# Minibinder substitutions against a DUF1122 domain-containing protein

The target is a DUF1122 domain-containing protein from an Actinomycetes bacterium.

Target sequence: MRFLERRPGRAAGEARVVIADDRGAPVAHGLWFSGRPGRGLRPWADLVVTDHAVIADVVSELGPGGSIMVAYGGDETERALRRRVPPPATPLGLVLLEAGCRWFKDWYYPEGGREGGTKLQGTIPLDASRRVRAEAALAEEIDRFLEASPRPEDRGRARAALEILGRAGQRR

Starting binder sequence: GKIEILEKKFNLGEEAPALEVLNYMYENGVITKEEYERKKKIIEEKGYEKAVITLDPSDKYIVVMFLKDEEPEDFDMLVVPAE

Structure prediction before any mutation:
Amino acid sequence: MRFLERRPGRAAGEARVVIADDRGAPVAHGLWFSGRPGRGLRPWADLVVTDHAVIADVVSELGPGGSIMVAYGGDETERALRRRVPPPATPLGLVLLEAGCRWFKDWYYPEGGREGGTKLQGTIPLDASRRVRAEAALAEEIDRFLEASPRPEDRGRARAALEILGRAGQRR
Amino acid sequence: GKIEILEKKFNLGEEAPALEVLNYMYENGVITKEEYERKKKIIEEKGYEKAVITLDPSDKYIVVMFLKDEEPEDFDMLVVPAE
């Protein structure tokens, strides 16, 4: 990926960014906080992403402890979250999981109810110990979800998520 | 709007004491009593020390991140409409 634009934002340490794929096509835009070396605040990005293929590159650039927030809505990720599918087993969440995120939060930005802005957050573990704990917790949650006999489409992604988590655990 | 209220006391993107930010937001009508009490409980239970105030990419939402140095990947957010 490349930054087509990276200019100062409104807040200190913030940049407004336009991100392109390797062919120069714009595929994401929003805000990027670089974090401060040696401080508690880690890098994070708040993005509208039009090609989810770029997410792996963004996660790699943010690094350990970093967070990505991706806007969603009007799609299968939204429908799955409304069905209470575990976030890493939704279409967007699975991309975030494969890219390296291990903590997930679904943020409903209030605007006259639940139809306000919506973001799925993925956070990259800071170290291996945190990664192992997060992976175990996710696997347990997804196993419980699968035991509840969910829809076939949700089962497929949930099993894919478990495969990612199992492969990571075996490589320890 | 509400972002100008916060800017009277806090610099966007800079770290400030978590409860000082939350109290100021409640005292100045930026958040409701219910949101204040819920977030205060989380801040105290998780030991969040710092807050960082910004806007989302559309400038429609104020985003306050609560964090602590020892576990920087474990943060919480308070999101409110900027209007």

All structures and outcomes described here are computed predictions, and none has been measured.

## Candidate 1: G13Y

Gly13, in a binder loop, only grazes the target's Ala11 and Ala12. Tyrosine here is predicted to be strongly deleterious. The ring lies against target Ala11, Glu14, Phe33 and Trp44, but neighboring binder Leu12 loses its backbone hydrogen bond to target Ala12. Making room for the ring probably displaces the loop. The starting design remains the baseline.

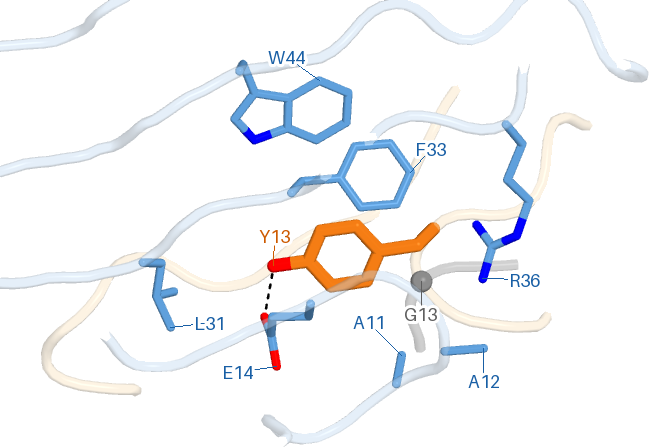
G13Y beside target Ala11, Glu14, Phe33 and Trp44, with the old residue gray, the new one orange and target residues blue. Only one of the repeated predictions is pictured each time, with dashes for its possible hydrogen bonds; the discussion ignores those that don't recur across predictions.

## Candidate 2: G13A

The same loop glycine receives just a methyl group. Predicted affinity decreases sharply, and the baseline stays. Ala13 reaches target Phe33, yet the backbone bond from binder Leu12 to target Ala12 breaks again. Since so small an addition does this, the loop may need glycine's backbone freedom or its lack of a side chain.

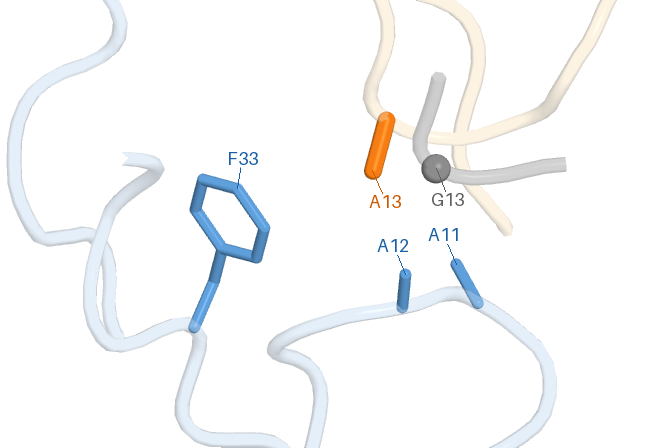
G13A with target Ala11, Ala12 and Phe33.

## Candidate 3: P57I and V63K

Binder Pro57, in a loop, rests on target Gly30, Leu31 and Asp46 and hydrogen-bonds through its backbone to Arg16. Val63, on the binder's second strand, contacts target Tyr109. With both replaced, predicted binding is stronger, and this becomes the baseline.

Ile57 keeps the proline's contacts and adds target Leu47, while Lys63 forms a salt bridge with target Asp46. Fuller nonpolar packing and the new charge pair could each help, and their contributions cannot be separated.

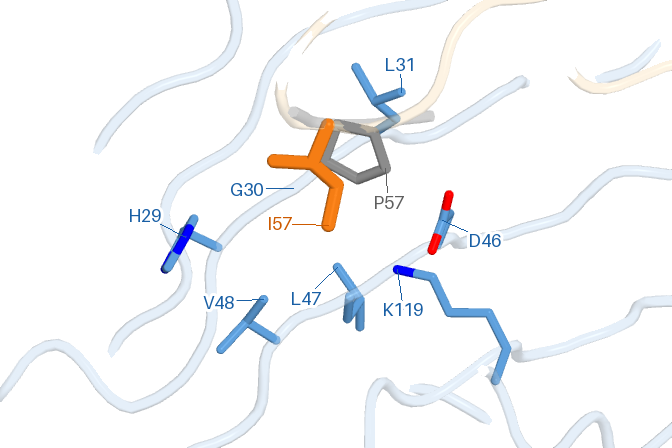
P57I among target Gly30, Leu31, Asp46 and Leu47.

## Candidate 4: V80Y

Val80, on the binder's third strand, sits at the fringe of target Tyr109. Exchanging it for tyrosine is predicted to be neutral. The larger ring finds no lasting partner on the target, suggesting that this position lies outside the useful interface. Valine is kept.

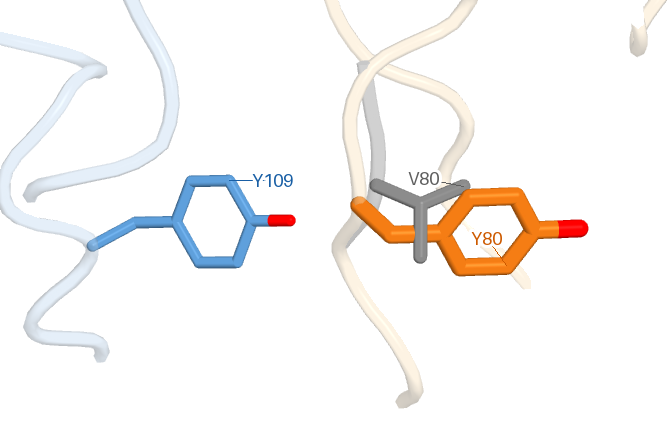
V80Y near target Tyr109.

## Candidate 5: L12K

The binder's loop residue Leu12 lies against target Arg10 and Ala11, its backbone bonded to Ala12. With lysine, predicted binding is reduced, so leucine stays. Lys12 preserves those contacts, but target Arg10 leaves binder Ile3, Glu7 and Leu55 and pairs with binder Asp59. A nearby positive charge plausibly pushes the arginine out of its cradle.

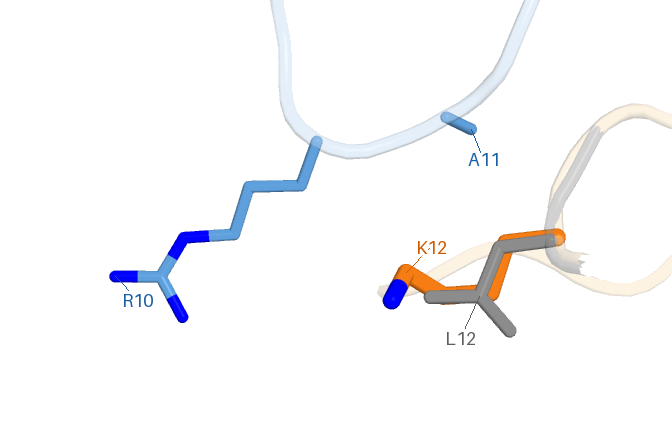
L12K with target Arg10 and Ala11.

## Candidate 6: G13K

In the current baseline, binder Gly13 makes a backbone hydrogen bond to target Arg36. Lysine at this position gives much weaker predicted binding and is not adopted. It retains that bond, forms a salt bridge with target Glu14 and contacts Phe33 and Trp44. As with tyrosine and alanine, however, binder Leu12 loses its backbone bond to target Ala12. Loop geometry seems to matter more than added side-chain contacts.

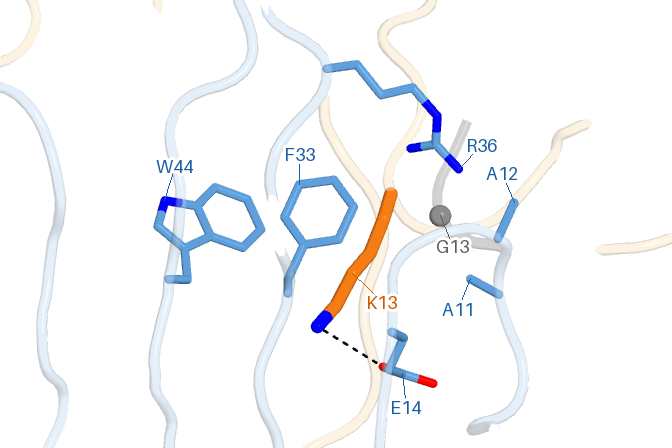
G13K with target Glu14, Phe33, Arg36 and Trp44.

## Candidate 7: I3W

Ile3, in the binder's first helix, leans on target Arg10. Predicted affinity decreases with tryptophan, leaving the baseline as it is. Trp3 still touches the arginine, but binder Glu7 loses its salt bridge to it and Leu12 its packing. The bulky indole may shift Arg10 away from these partners.

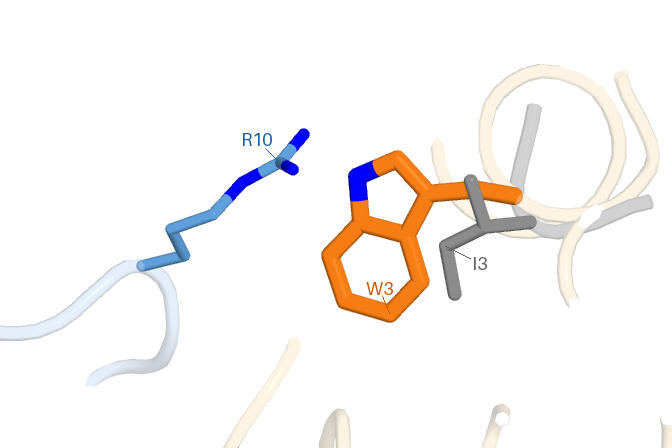
I3W against target Arg10.

## Candidate 8: L12I and L55K

Binder Leu12 and Leu55, the latter on the first strand, both flank target Arg10, and Leu12 also touches Ala11 and Ala12. The pair of substitutions is predicted to be strongly deleterious and is discarded. The binder cannot be placed reliably, so its new contacts are unknown. Lys55 might repel Arg10, or the branched Ile12 might strain the loop, but neither is tested alone.

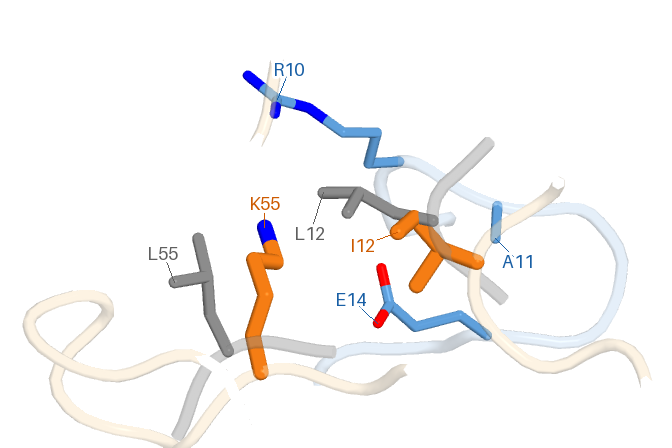
L12I and L55K with target Arg10, Ala11 and Glu14.

## Candidate 9: S58A

Ser58, in a binder loop, has only marginal contact with target Glu115. Removing its hydroxyl leaves predicted binding essentially unchanged. Ala58 is just as peripheral, so the hydroxyl appears to contribute little in this baseline. Serine is retained.

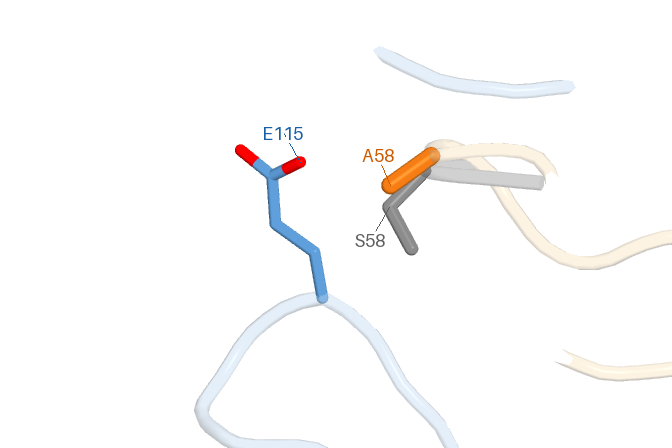
S58A near target Glu115.

## Candidate 10: E7D and E73K

Binder Glu7, in the first helix, forms a salt bridge with target Arg10. Glu73, in a binder loop, forms one with target Arg130 and lies against Trp103, Thr123 and Leu126. Predicted binding is weaker with the two substitutions, and neither is kept.

The shorter Asp7 has no stable target contact. Lys73 holds on to Trp103 and Thr123 but loses Leu126 and Arg130, which pairs with binder Glu71 instead. Either the shortened reach or the reversed charge could be responsible.

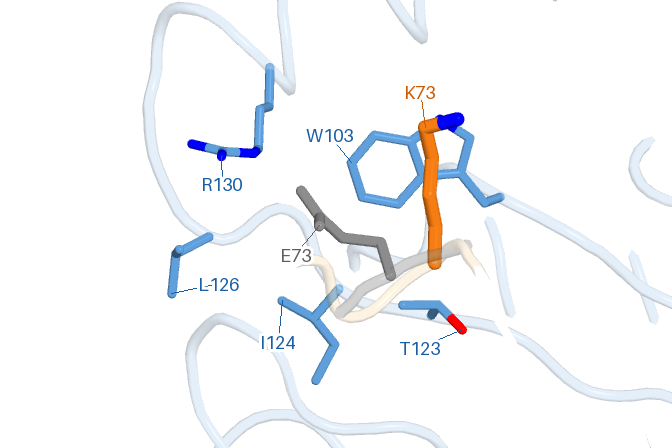
E73K with target Trp103, Thr123, Leu126 and Arg130.

## Candidate 11: D56T and M77Q

The binder's loop residue Asp56 sits loosely near several target residues, including the acidic Asp46 and Glu115. Met77, on its third strand, packs against target Met69 and Trp107. The combination is predicted to be beneficial and becomes the baseline.

Thr56 contacts target Tyr109 and hydrogen-bonds to Glu111, and binder Ser58 now bonds to Glu111 too. Gln77 gives up Met69, stays on Trp107 and hydrogen-bonds to Tyr109. Binder Glu73 loses its salt bridge with target Arg130. Removing a negative charge from acidic surroundings and adding hydrogen bonds are both plausible benefits, though neither substitution can be credited alone.

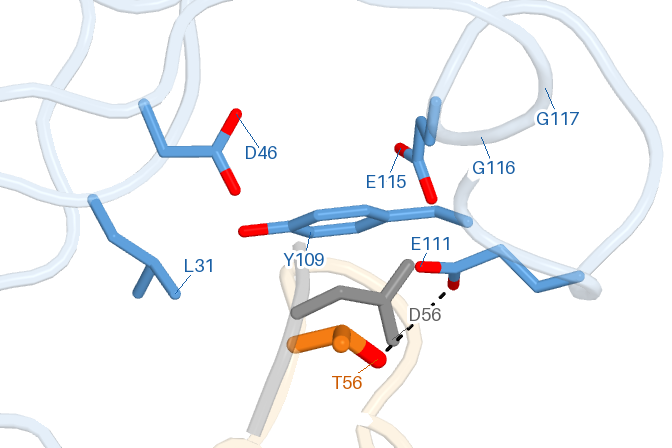
D56T with target Asp46, Tyr109, Glu111 and Glu115.

## Candidate 12: L67F and E73D

Leu67, on the binder's second strand, touches target Leu41, while binder Glu73 rests on target Trp103 and Thr123. Together these substitutions leave predicted affinity about the same, and the baseline is unchanged. Phe67 adds target Gly40, Asp73 loses Thr123, and the binder's hydrogen bonds from Gly13 to target Arg36 and from Lys50 to target Arg39 disappear. Gains and losses may offset each other.

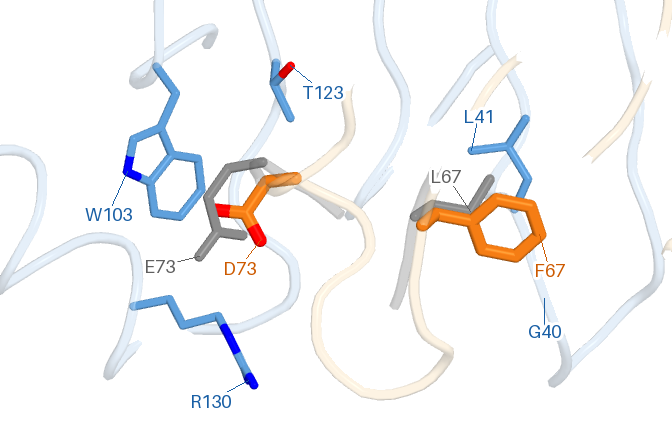
L67F and E73D with target Gly40, Leu41, Trp103 and Thr123.

## Candidate 13: I57H

Binder Ile57 packs against target Gly30, Leu31 and Asp46, with a backbone bond to Arg16. Histidine is predicted to be deleterious, so isoleucine remains. His57 keeps the backbone bond and Leu31 and touches Glu115, but it leaves Gly30 and Asp46. A flat, polar ring probably fits this site less well than an aliphatic side chain.

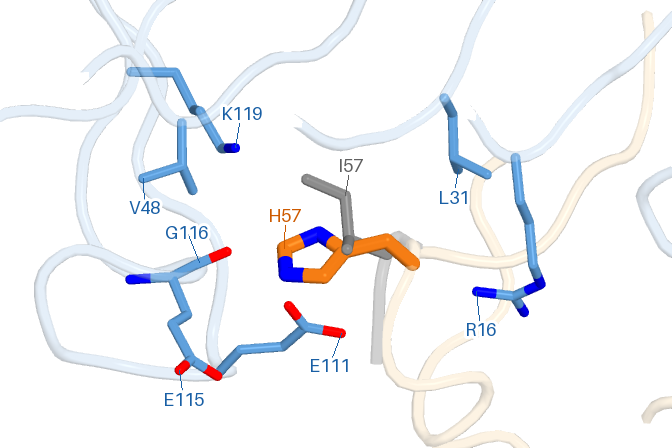
I57H with target Arg16, Leu31 and Glu115.

## Candidate 14: V79F

Val79, on the binder's third strand, lies against target Tyr109 and Pro110. Predicted affinity increases with phenylalanine, which joins the baseline. Phe79 has the same partners, and its ring likely covers the tyrosine and proline more fully than valine can. Binder Phe75 also gains contact with target Met69. The salt bridge from binder Lys63 to target Asp46 is lost, so that pairing appears dispensable.

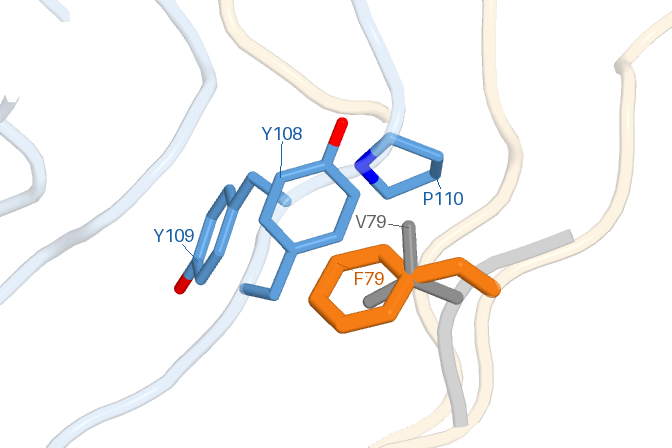
V79F against target Tyr109 and Pro110.

## Candidate 15: S58T and F75M

Binder Ser58 now hydrogen-bonds to target Glu111 through both backbone and side chain. Phe75, in a binder loop, packs against target Met69, Trp107 and Gln121. Predicted binding is reduced when both are replaced, and the baseline stands.

Thr58 makes no persistent target contact. Met75 keeps Gln121 and makes a backbone bond to Lys105, but loses Met69 and Trp107. The cost could come from the missing hydrogen bonds, the missing aromatic packing or both.

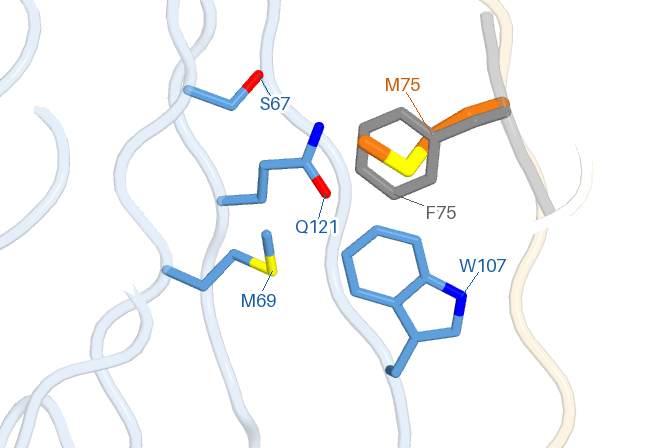
F75M with target Met69, Trp107 and Gln121.

## Candidate 16: E73R and F79M

Binder Glu73 contacts target Trp103 and Thr123 and bonds through its backbone to Gln121, while binder Phe79 covers target Tyr109 and Pro110. This pair gives weaker predicted binding and is set aside. Arg73 retains only Trp103. Met79 keeps both partners, though a flexible chain may cover them less well than a ring. Either substitution could account for the decline.

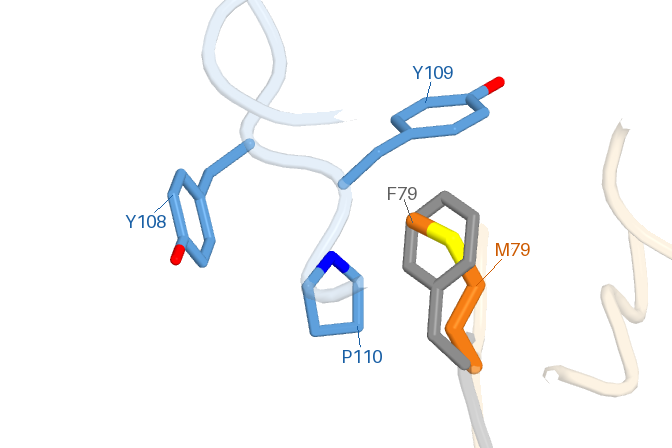
F79M with target Tyr109 and Pro110.

## Candidate 17: E73R and F75P

Both substitutions fall in one binder loop, where Glu73 meets target Trp103, Gln121 and Thr123, and Phe75 meets Met69, Trp107 and Gln121. Predicted affinity decreases greatly, and the baseline is retained.

Arg73 again touches only Trp103. Pro75 makes a backbone bond to target Lys105 but has none of the phenylalanine's packing. The drop exceeds that of the previous candidate, which shares E73R, hinting that losing the ring or stiffening the loop is costly. The two candidates also differ at position 79, so this remains an inference.

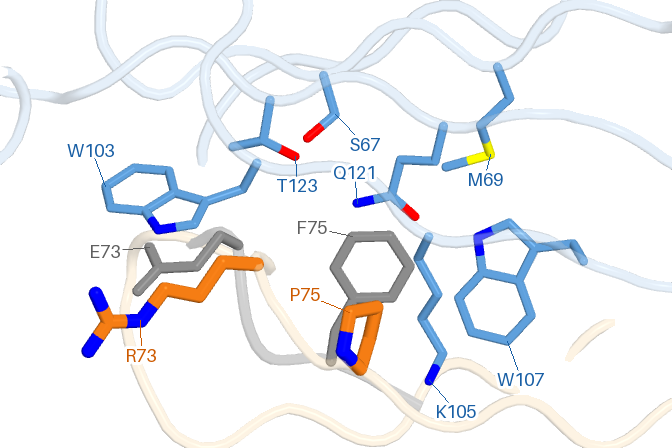
E73R and F75P with target Met69, Trp103, Lys105 and Trp107.

## The resulting design

The best design is candidate 14, which carries D56T, P57I, V63K, M77Q and V79F. Its predicted binding is much stronger than that of the starting design, and its interface is modelled with confidence.

Final binder sequence: GKIEILEKKFNLGEEAPALEVLNYMYENGVITKEEYERKKKIIEEKGYEKAVITLTISDKYIKVMFLKDEEPEDFDQLFVPAE

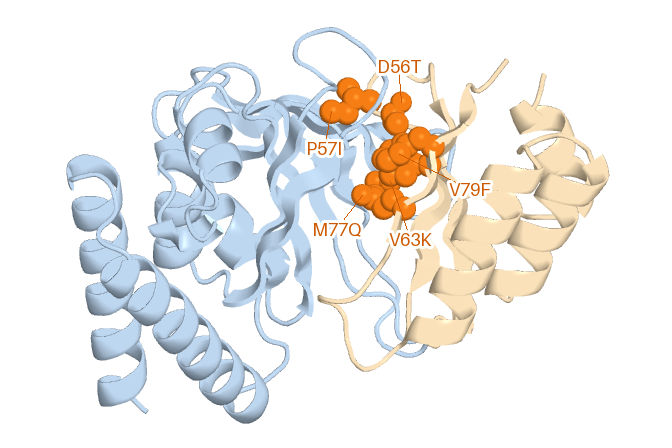
The final complex, with the target pale blue, the binder pale orange and side chains that differ from the start as orange spheres.

## What the predictions favor

Around target Arg10, the predictions favor aliphatic residues at binder positions 3, 12 and 55 and glutamates at 4 and 7. Tryptophan at 3 and lysine at 12 both disturb this arrangement and are best avoided. The clearest preference is for glycine at 13: small, aromatic and charged replacements all break the neighboring backbone bond to target Ala12 and sharply reduce predicted binding.

At target Tyr109 and Pro110, phenylalanine is favored at binder position 79, the only gain traced to a single substitution. Binder position 57 prefers isoleucine to histidine against target Gly30, Leu31 and Asp46. Neutral hydrogen-bonding side chains appear to suit the nearby polar groups, with binder Thr56 and Ser58 on target Glu111 and binder Gln77 on target Tyr109. The evidence for these, and for binder Lys63, comes from paired substitutions.

With the same caveat, the predictions favor keeping binder Phe75 against target Met69 and Trp107, and an acidic residue at binder position 73 beside target Trp103. Every candidate that removes that ring or makes position 73 basic has weaker predicted binding. Tyrosine at binder position 80 offers no predicted gain. Across this target, extra contacts are no advantage when they come at the expense of the loop's backbone pairing with Ala12.